# Mutational analysis of an antibody Fv modelled against a DUF967 domain protein

The starting design is an antibody Fv that sits, mainly through CDR-H1 and CDR-H3, against helices of a DUF967 domain protein from Dikarya. All structures and mutational effects described here are computed rather than measured.

Target: MSSATFKPVAKSPTDLDEILRIEESLVVPHFTTSDAFDLGLLLQTRLADASKPALISIVAPSGLAAPLSPTRTLFQCSARAGVSPDNEVWVARKAQTVFRFGVSSWYMGQKLKGDEKLFAAKFGLSPTDASKYAIHGGAVPVRVKGVEAPVAVVIVSGLSQDEDNGVVVEVLQEWIKTA

Starting design: VH: QVQLQESGAELVRPGASVKLSCKASGYTSKRSPMNWVKQRPGQGLEWIGNINIYSGKTNYNQKFKDKATLTVDKSSNTAYIQLSSPTSEDSAVYYCTRRLLFTYYWGQGTTLTVSA VL: DIQLTQSPALMSASPGEKVTMTCSASSSDNDMYWYQQKPRSSPKPWIYLTSNLESGVPARFSGSGSGTSYSLTISSMEAEDAATYYCQQTNKNLNTFGGGTKLELK

Predicted starting complex, target first:
């Protein structure tokens, strides 16, 4: 199924300082709904020939900064046919991690060695609230110059978590290079 | 599929202004500029500059700043290069190229001949 | 501005020989791209991000390098590999090409 035209996703780094350095470099001068649409289409193009379908989502906060606040969808699309409804659950969970902690869901997973029970305990989360987060790679913050909190989150769900994170980072880096 | 269609070959006299075109079709990122590249017969590739089709923002190789003017028609997704006061040194193939993700897509090239 | 110096400008190889050509950069913070060009054809993307082969490029090709020193290698020359090879770097939408290495079949 995977075509010879799909370029492999580079492995995501596992060193926490390197992950943060990369994410801190993912800063744009502005991030409009037009930017989100264009970035979403670029992600769709990147993932169209992948061996597995993936759900692409770009979300923003809908006003409140509190944990688990509602989000506003700026872009959502299947990269190809075959995404499942469960991918939407993963997208929502990964996004909440980024909005709360200001780092990628990959960073949180690496910091906690994938231990979701440790995550819940460390942050005092009830089982119900813990289920609304994910520490699996694939959600990455978008930051605007001069704004301290992420203005949006870019999410991919459907490949391995390493690949989900890697593809978002590489497309954001490409996006920024062409600004 | 990204496709770049360049205008046809041109034969001009020295000093006669010339304008070459490159029409983009398929997916086109608003951020990825159209690049222009010159290649004289038997010689290497020289980057002239680029222009963002959506915004009109330009970047020029200093060597070509006074020779080339890059413009766009956003409604037709077409980029242009205009060469001022052409001489025989401007005889070359002119390519347009743009980057999408990690790949550069190239037009077929336009041959410009400047002759008396 | 980036300057790229390719070496050698011209080389020959017999079928089966290993071929290595180099591209030296004046700046160390960019990825390297390589193109193959045959007469009367536009340049074809060949290697992206220093070491990754474009789709359809034979496995006998490889790219390597870091910092200011990069290379393209053909493990075993074939007749179809005779072409001119260009390196390229891009930095903040500014582009530079090397002068090219012409590879001829001996």
């Amino acid at each position: 199924m995977s075509s010879a035209t799909f370029k492999p996703v580079a492995k995501s780094p596992t060193d926490l300082d390197e992950i943060l350095r990369i994410e801190e470099s993912l800063v744009v001068p502005h991030f409009t709904t037009s930017d989100a649409f264009d970035l979403g289409l670029l992600l769709q193009t990147r993932l169209a020939d992948a061996s597995k379908p993936a759900l692409i989502s770009i979300v923003a906060p809908s006003g409140l900064a509190a944990p688990l606040s509602p989000t506003r969808t700026l872009f959502q699309c299947s990269a190809r046919a075959g995404v499942s409804p469960d991918n939407e659950v993963w997208v929502a969970r990964k996004a909440q991690t980024v909005f709360r902690f200001g780092v990628s869901s990959w960073y949180m997973g690496q910091k906690l060695k994938g231990d979701e029970k440790l995550f819940a305990a460390k942050f005092g989360l009830s089982p119900t609230d813990a289920s609304k987060y994910a520490i699996h790679g694939g959600a990455v913050p978008v930051r605007v110059k001069g704004v301290e909190a992420p203005v949006a989150v870019v999410i991919v769900s459907g490949l391995s978590q390493d690949e989900d994170n890697g593809v978002v980072v590489e497309v954001l880096q490409e996006w920024i290079k062409t600004a | 599929q990204v496709q770049l269609q360049e205008s046809g070959a041109e034969l001009v006299r020295p000093g006669a202004s010339v304008k070459l075109s490159c029409k983009a079709s398929g997916y086109t990122s608003k951020r990825s500029p159209m690049n222009w590249v010159k290649q004289r017969p038997g010689q290497g590739l020289e980057w002239i500059g680029n222009i963002n089709i959506y915004s009109g923002k330009t970047n020029y190789n200093q060597k070509f700043k006074d020779k080339a003017t890059l413009t766009v028609d956003k409604s037709s997704n077409t980029a242009y290069i205009q060469l001022s006061s052409p001489t025989s040194e401007d005889s070359a193939v002119y390519y347009c190229t743009r980057r999408l993700l990690f790949t550069y897509y190239w037009g077929q090239g336009t041959t410009l001949t400047v002759s008396a | 501005d980036i300057q790229l110096t390719q070496s050698p400008a011209l080389m020959s190889a017999s079928p089966g020989e290993k071929v290595t050509m180099t591209c030296s950069a004046s700046s160390s913070d960019n990825d390297m791209y390589w193109y193959q060009q045959k007469p009367r054809s536009s340049p074809k993307p060949w290697i992206y991000l220093t070491s990754n082969l474009e789709s359809g490029v034979p496995a006998r090709f490889s790219g390597s390098g870091s910092g200011t020193s990069y290379s393209l290698t053909i493990s075993s020359m074939e007749a179809e590999d005779a072409a001119t090879y260009y390196c390229q770097q891009t930095n903040k939408n500014l582009n530079t090409f090397g002068g090219g290495t012409k590879l001829e079949l001996k």

Numbering is sequential along each chain. Binder residues are marked VH or VL, and unmarked residues belong to the target.

In CDR-H1, VH Y27, VH S29 and VH K30 hydrogen-bond with D38, while VH R31 lies against W175, T178 and A179. In CDR-H3, VH R99 forms a salt bridge with E174, VH L101 rests on L42, T45 and R46, and VH F102 meets E170. VH T103, VL Y48 and VL E54 gather around K7.

## Round 1: VH S29Y

VH S29Y is predicted to stabilize the complex with the target. The serine hydrogen-bonds to D38, whereas the tyrosine packs against L42 and W175 and hydrogen-bonds to T178. Its ring probably covers a hydrophobic patch that serine is too small to reach. Nearby, VH T28 gains a hydrogen bond to T45, and VH R31 gains a salt bridge with D35 while losing its bond to the W175 backbone. The mutation is carried forward.

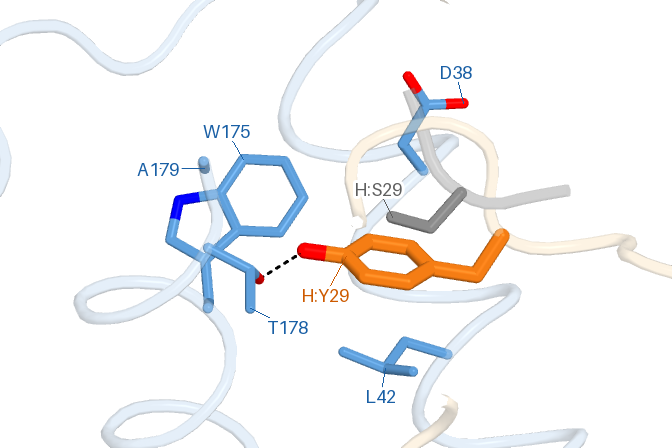
VH S29Y beside D38, L42, W175 and T178, with the old side chain in gray, the new one in orange and target residues in blue. Each close-up shows one of several predicted models, with close polar atoms joined by dashes; some don't hold up in repeat predictions, and the text doesn't count them.

## Round 2: VH T28V + VH Y29S

The predicted affinity of the VH T28V + VH Y29S variant comes out behind that of the best design so far. Valine cannot keep the threonine's hydrogen bond to T45. The restored serine only grazes D38, giving up L42, W175 and T178, and VH R31 loses D35. Given round 1, removal of the ring probably explains at least part of the decline.

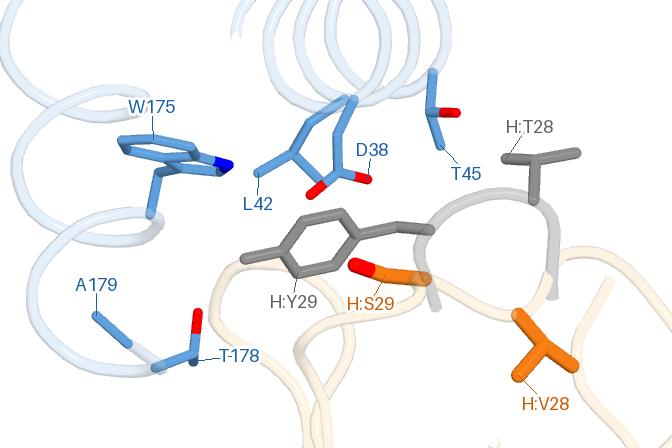
VH T28V + VH Y29S with D38, L42, T45, W175 and T178.

## Round 3: VH F102N + VH T103D

The VH F102N + VH T103D variant is predicted to bind less strongly. The phenylalanine's packing against R46 and E170 gives way to a backbone hydrogen bond with K7, and the aspartate replaces the threonine's hydrogen bond to K7 with a salt bridge. VH L101 trades T45 for E174. Pairing charges with a flexible, exposed lysine may return too little to offset these changes.

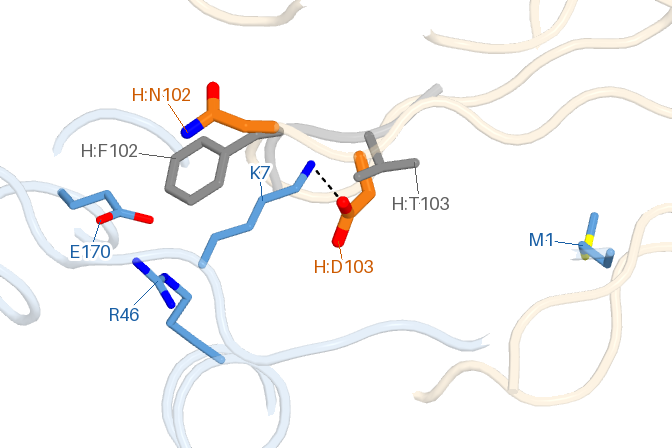
VH F102N + VH T103D with K7, R46 and E170.

## Round 4: VH F102E + VL D31Y

VH F102E + VL D31Y is predicted to destabilize the complex greatly. Like the asparagine, the glutamate leaves R46 and E170 and holds K7 through its backbone. In CDR-L1, VL D31 forms a salt bridge with K177, but the tyrosine finds no lasting partner. Either the lost charge pair or an added acid near E170 could be responsible.

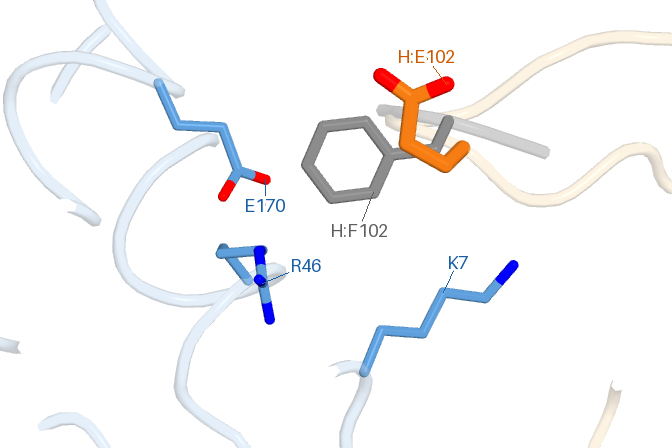
VH F102E with K7, R46 and E170.

## Round 5: VH R31V + VH R99E + VH L101K

For VH R31V + VH R99E + VH L101K, predicted affinity falls far behind the best design so far. The variant cannot be placed reliably on the target, so only the old contacts offer guidance. Valine cannot pair with D35 and D38 as VH R31 does. In the earlier pose, the glutamate would face the like charge of E174, and the lysine would lie near R46. Each is a plausible liability.

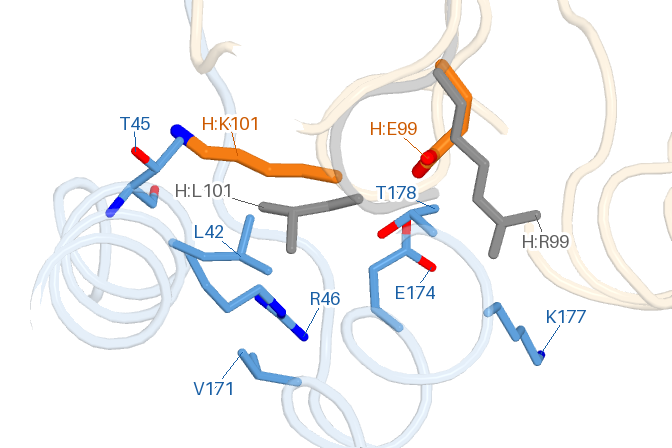
VH R99E + VH L101K laid onto the earlier design's pose, with L42, T45, R46, E174 and K177.

## Round 6: VH Y54F + VL Y48F + VL S55P

The VH Y54F + VL Y48F + VL S55P variant is expected to bind much less strongly. VH Y54 brushes S34 and D38, and its replacement still brushes D38. Framework residue VL F48 keeps the packing against K7, VL P55 sits more firmly on T5 than the serine, and VH L101 gains a backbone hydrogen bond to K7. These modest shifts do not explain so large a loss.

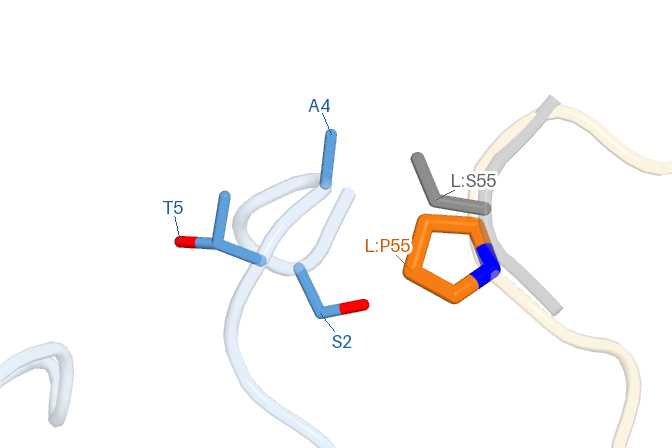
VL S55P with S2, A4 and T5.

## Round 7: VH P33Q + VH R99N + VH F102E

VH P33Q + VH R99N + VH F102E sharply destabilizes the modelled complex, and no trustworthy binding position emerges. The mutations remove a rigid proline bordering T178, the arginine paired with E174, and the ring against R46 and E170. As in round 5, losing VH R99 accompanies the loss of a defined pose, although neither round isolates it.

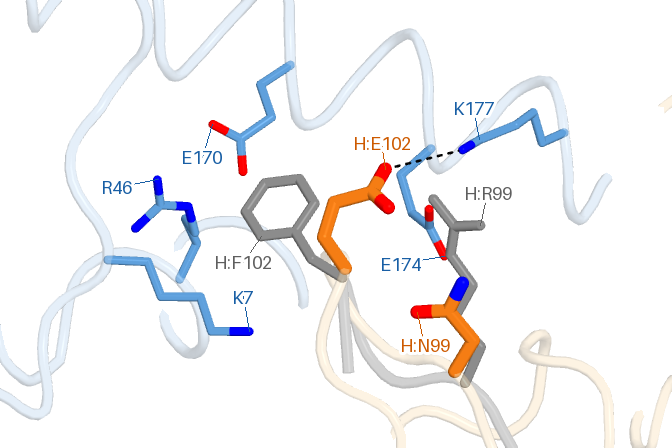
VH R99N + VH F102E with K7, R46, E170, E174 and K177.

## Round 8: VH Y54L

Set against the best design so far, VH Y54L trails in predicted affinity. The tyrosine's light touch on S34 and D38 disappears. VH Y29 also picks up packing against D38 and loses its hydrogen bond to T178, which suggests that this peripheral CDR-H2 tyrosine helps to position CDR-H1.

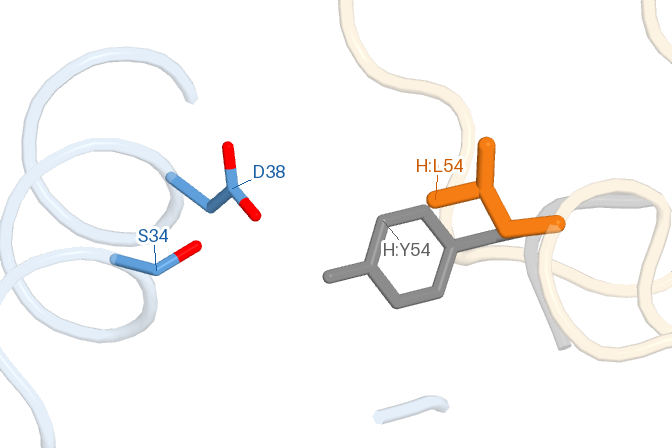
VH Y54L with S34 and D38.

## Round 9: VH Y29I + VH L101R

The VH Y29I + VH L101R variant is predicted to bind far less strongly, and its placement is too uncertain to assign contacts. Isoleucine lacks the ring and hydroxyl that engage L42, W175 and T178. Arginine would bring a positive charge to where the leucine packs against L42, T45 and R46. Both mutations plausibly disturb the cover over L42.

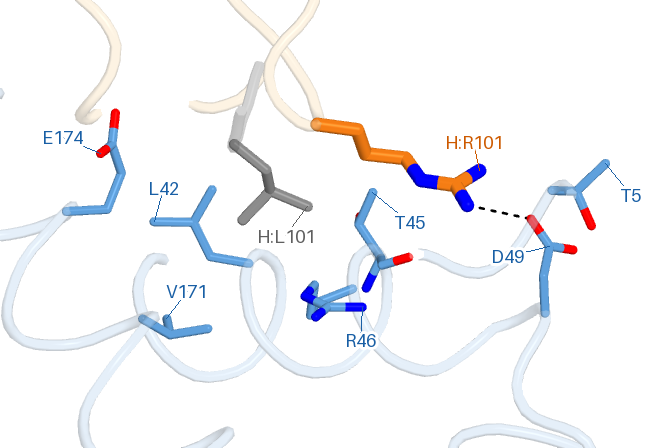
VH L101R with L42, T45, R46, V171 and E174.

## Round 10: VH L101I

VH L101I leaves the predicted stability of the complex about unchanged. Isoleucine keeps L42 and R46 but lets go of T45. Elsewhere, VH Y54 gains a hydrogen bond to S34, and VL D31 loses its salt bridge with K177. The site appears to accept either aliphatic shape, and the leucine is retained.

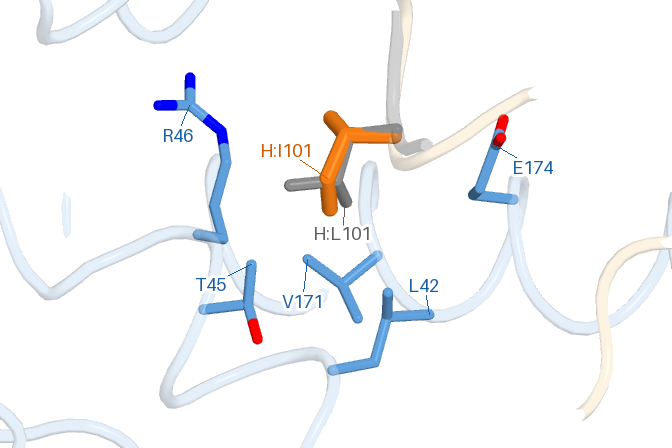
VH L101I with L42, T45, R46, V171 and E174.

## Round 11: VH F102G + VL E54L

The predicted affinity of the VH F102G + VL E54L variant comes out ahead of the best design so far. Glycine gives up R46 and E170, but its backbone hydrogen-bonds to E174, and VH R99 gains packing against T178. The leucine abandons the glutamate's salt bridge with K7 and makes no persistent contact. The hydrogen bonds from VH T28 to T45 and from VH T103 to K7 also go.

Glycine may let CDR-H3 settle against E174 in a way that asparagine and glutamate do not, though its effect cannot be separated from that of VL E54L. Both mutations are carried forward.

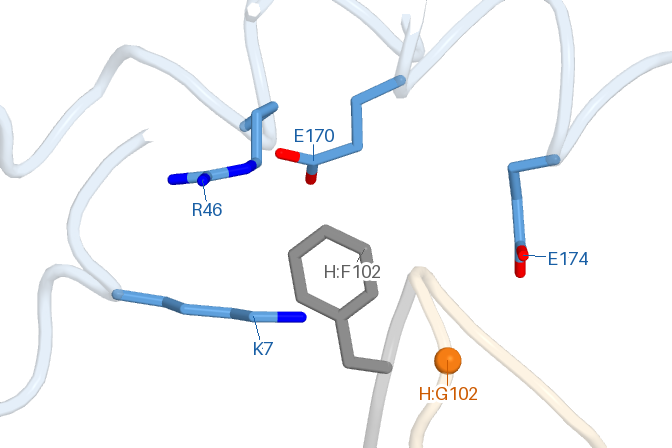
VH F102G with K7, R46, E170 and E174.

## Round 12: VH Y29V + VL L49F + VL L54H

The VH Y29V + VL L49F + VL L54H variant is expected to bind much more weakly. Valine keeps L42 but no longer reaches W175 or T178. VL L49 only skims K7, and neither new VL side chain holds the target. The Fv shifts, and VH R31 loses its bonds to S34 and D38. The shortened side chain at VH 29 is the likeliest cause, in keeping with rounds 1, 2 and 9.

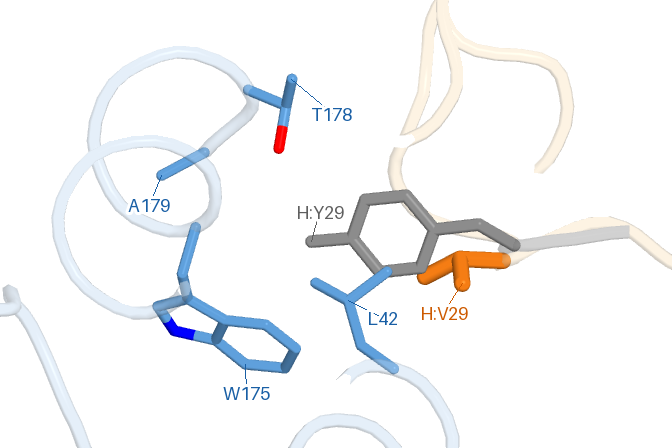
VH Y29V with L42, W175, T178 and A179.

## Round 13: VH M34S + VH T58I + VH T103I

VH M34S + VH T58I + VH T103I is predicted to stabilize the complex. None of the replaced residues has a stable target contact at this stage, and only VH I103 acquires one, against A4. This small nonpolar contact may help, but indirect effects of the other mutations on CDR-H1 and CDR-H2 remain possible. All three are carried forward.

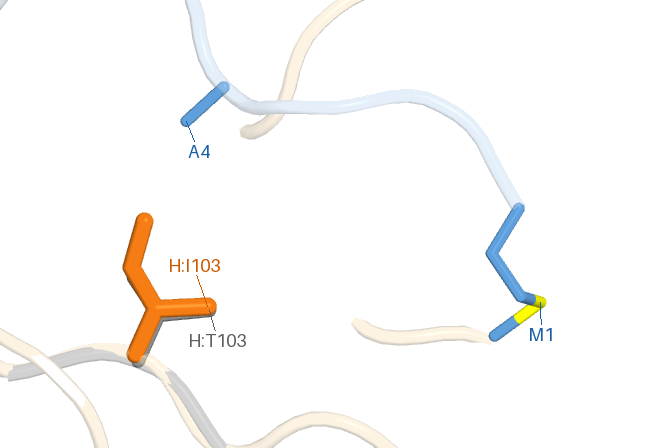
VH T103I with M1 and A4.

## Round 14: VL D31L

In predicted affinity, VL D31L lands far behind the best design so far. The salt bridge with K177 dwindles to a glancing contact, and VH R99 loses its packing against T178. The bridge also lapses in round 10 at no net cost, so the acid itself may be what matters, perhaps by offsetting the neighbouring positive charges of K177 and VH R99.

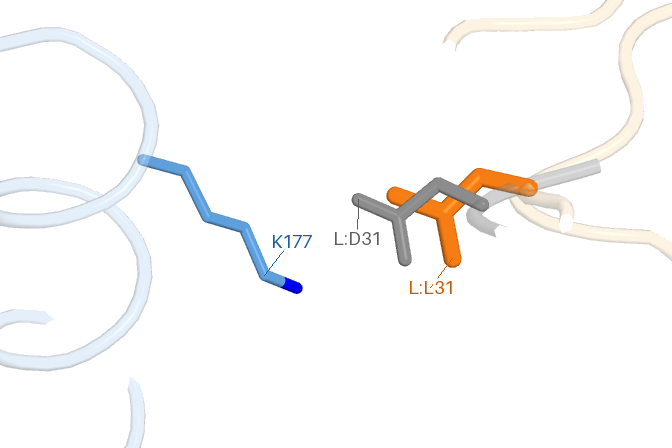
VL D31L with K177.

## The final design

The best design overall is that of round 13, which carries VH S29Y + VH M34S + VH T58I + VH F102G + VH T103I + VL E54L. Its interface is modelled with confidence, and its predicted binding is far better than that of the starting design.

Final design: VH: QVQLQESGAELVRPGASVKLSCKASGYTYKRSPSNWVKQRPGQGLEWIGNINIYSGKINYNQKFKDKATLTVDKSSNTAYIQLSSPTSEDSAVYYCTRRLLGIYYWGQGTTLTVSA VL: DIQLTQSPALMSASPGEKVTMTCSASSSDNDMYWYQQKPRSSPKPWIYLTSNLLSGVPARFSGSGSGTSYSLTISSMEAEDAATYYCQQTNKNLNTFGGGTKLELK

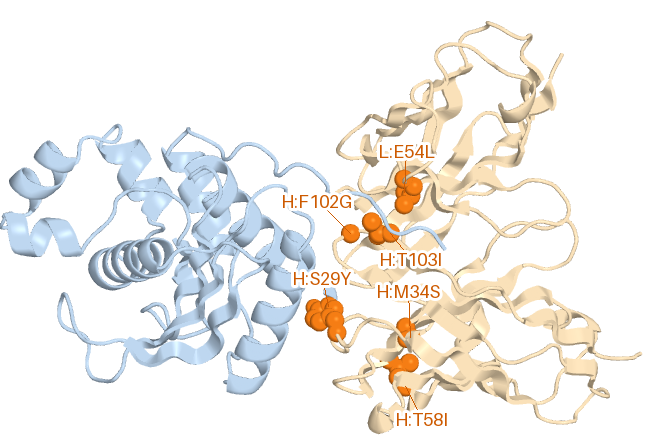
The final complex, with the target in pale blue, the binder in pale orange and side chains that differ from the start as orange spheres.

## What the target asks of a binder

The predictions favor hydrophobic cover around L42, bordered by complementary charges. VH 29 is best served by tyrosine, which spans L42 and W175 and bonds to T178, and VH 101 by leucine or isoleucine against L42 and R46. Around them, the favored design keeps an acid at VL 31 for K177, an arginine at VH 31 for D35 and D38, and another at VH 99 for E174. The arginines are only ever replaced alongside other residues, so their importance is less certain.

The predictions also favor keeping tyrosine at VH 54 and, as parts of combined mutations, placing glycine at VH 102 and isoleucine at VH 103. Salt bridges to K7 appear dispensable. The predictions weigh against smaller side chains at VH 29 and removal of the acid at VL 31 and, more tentatively, against positive charge at VH 101 and asparagine or glutamate at VH 102.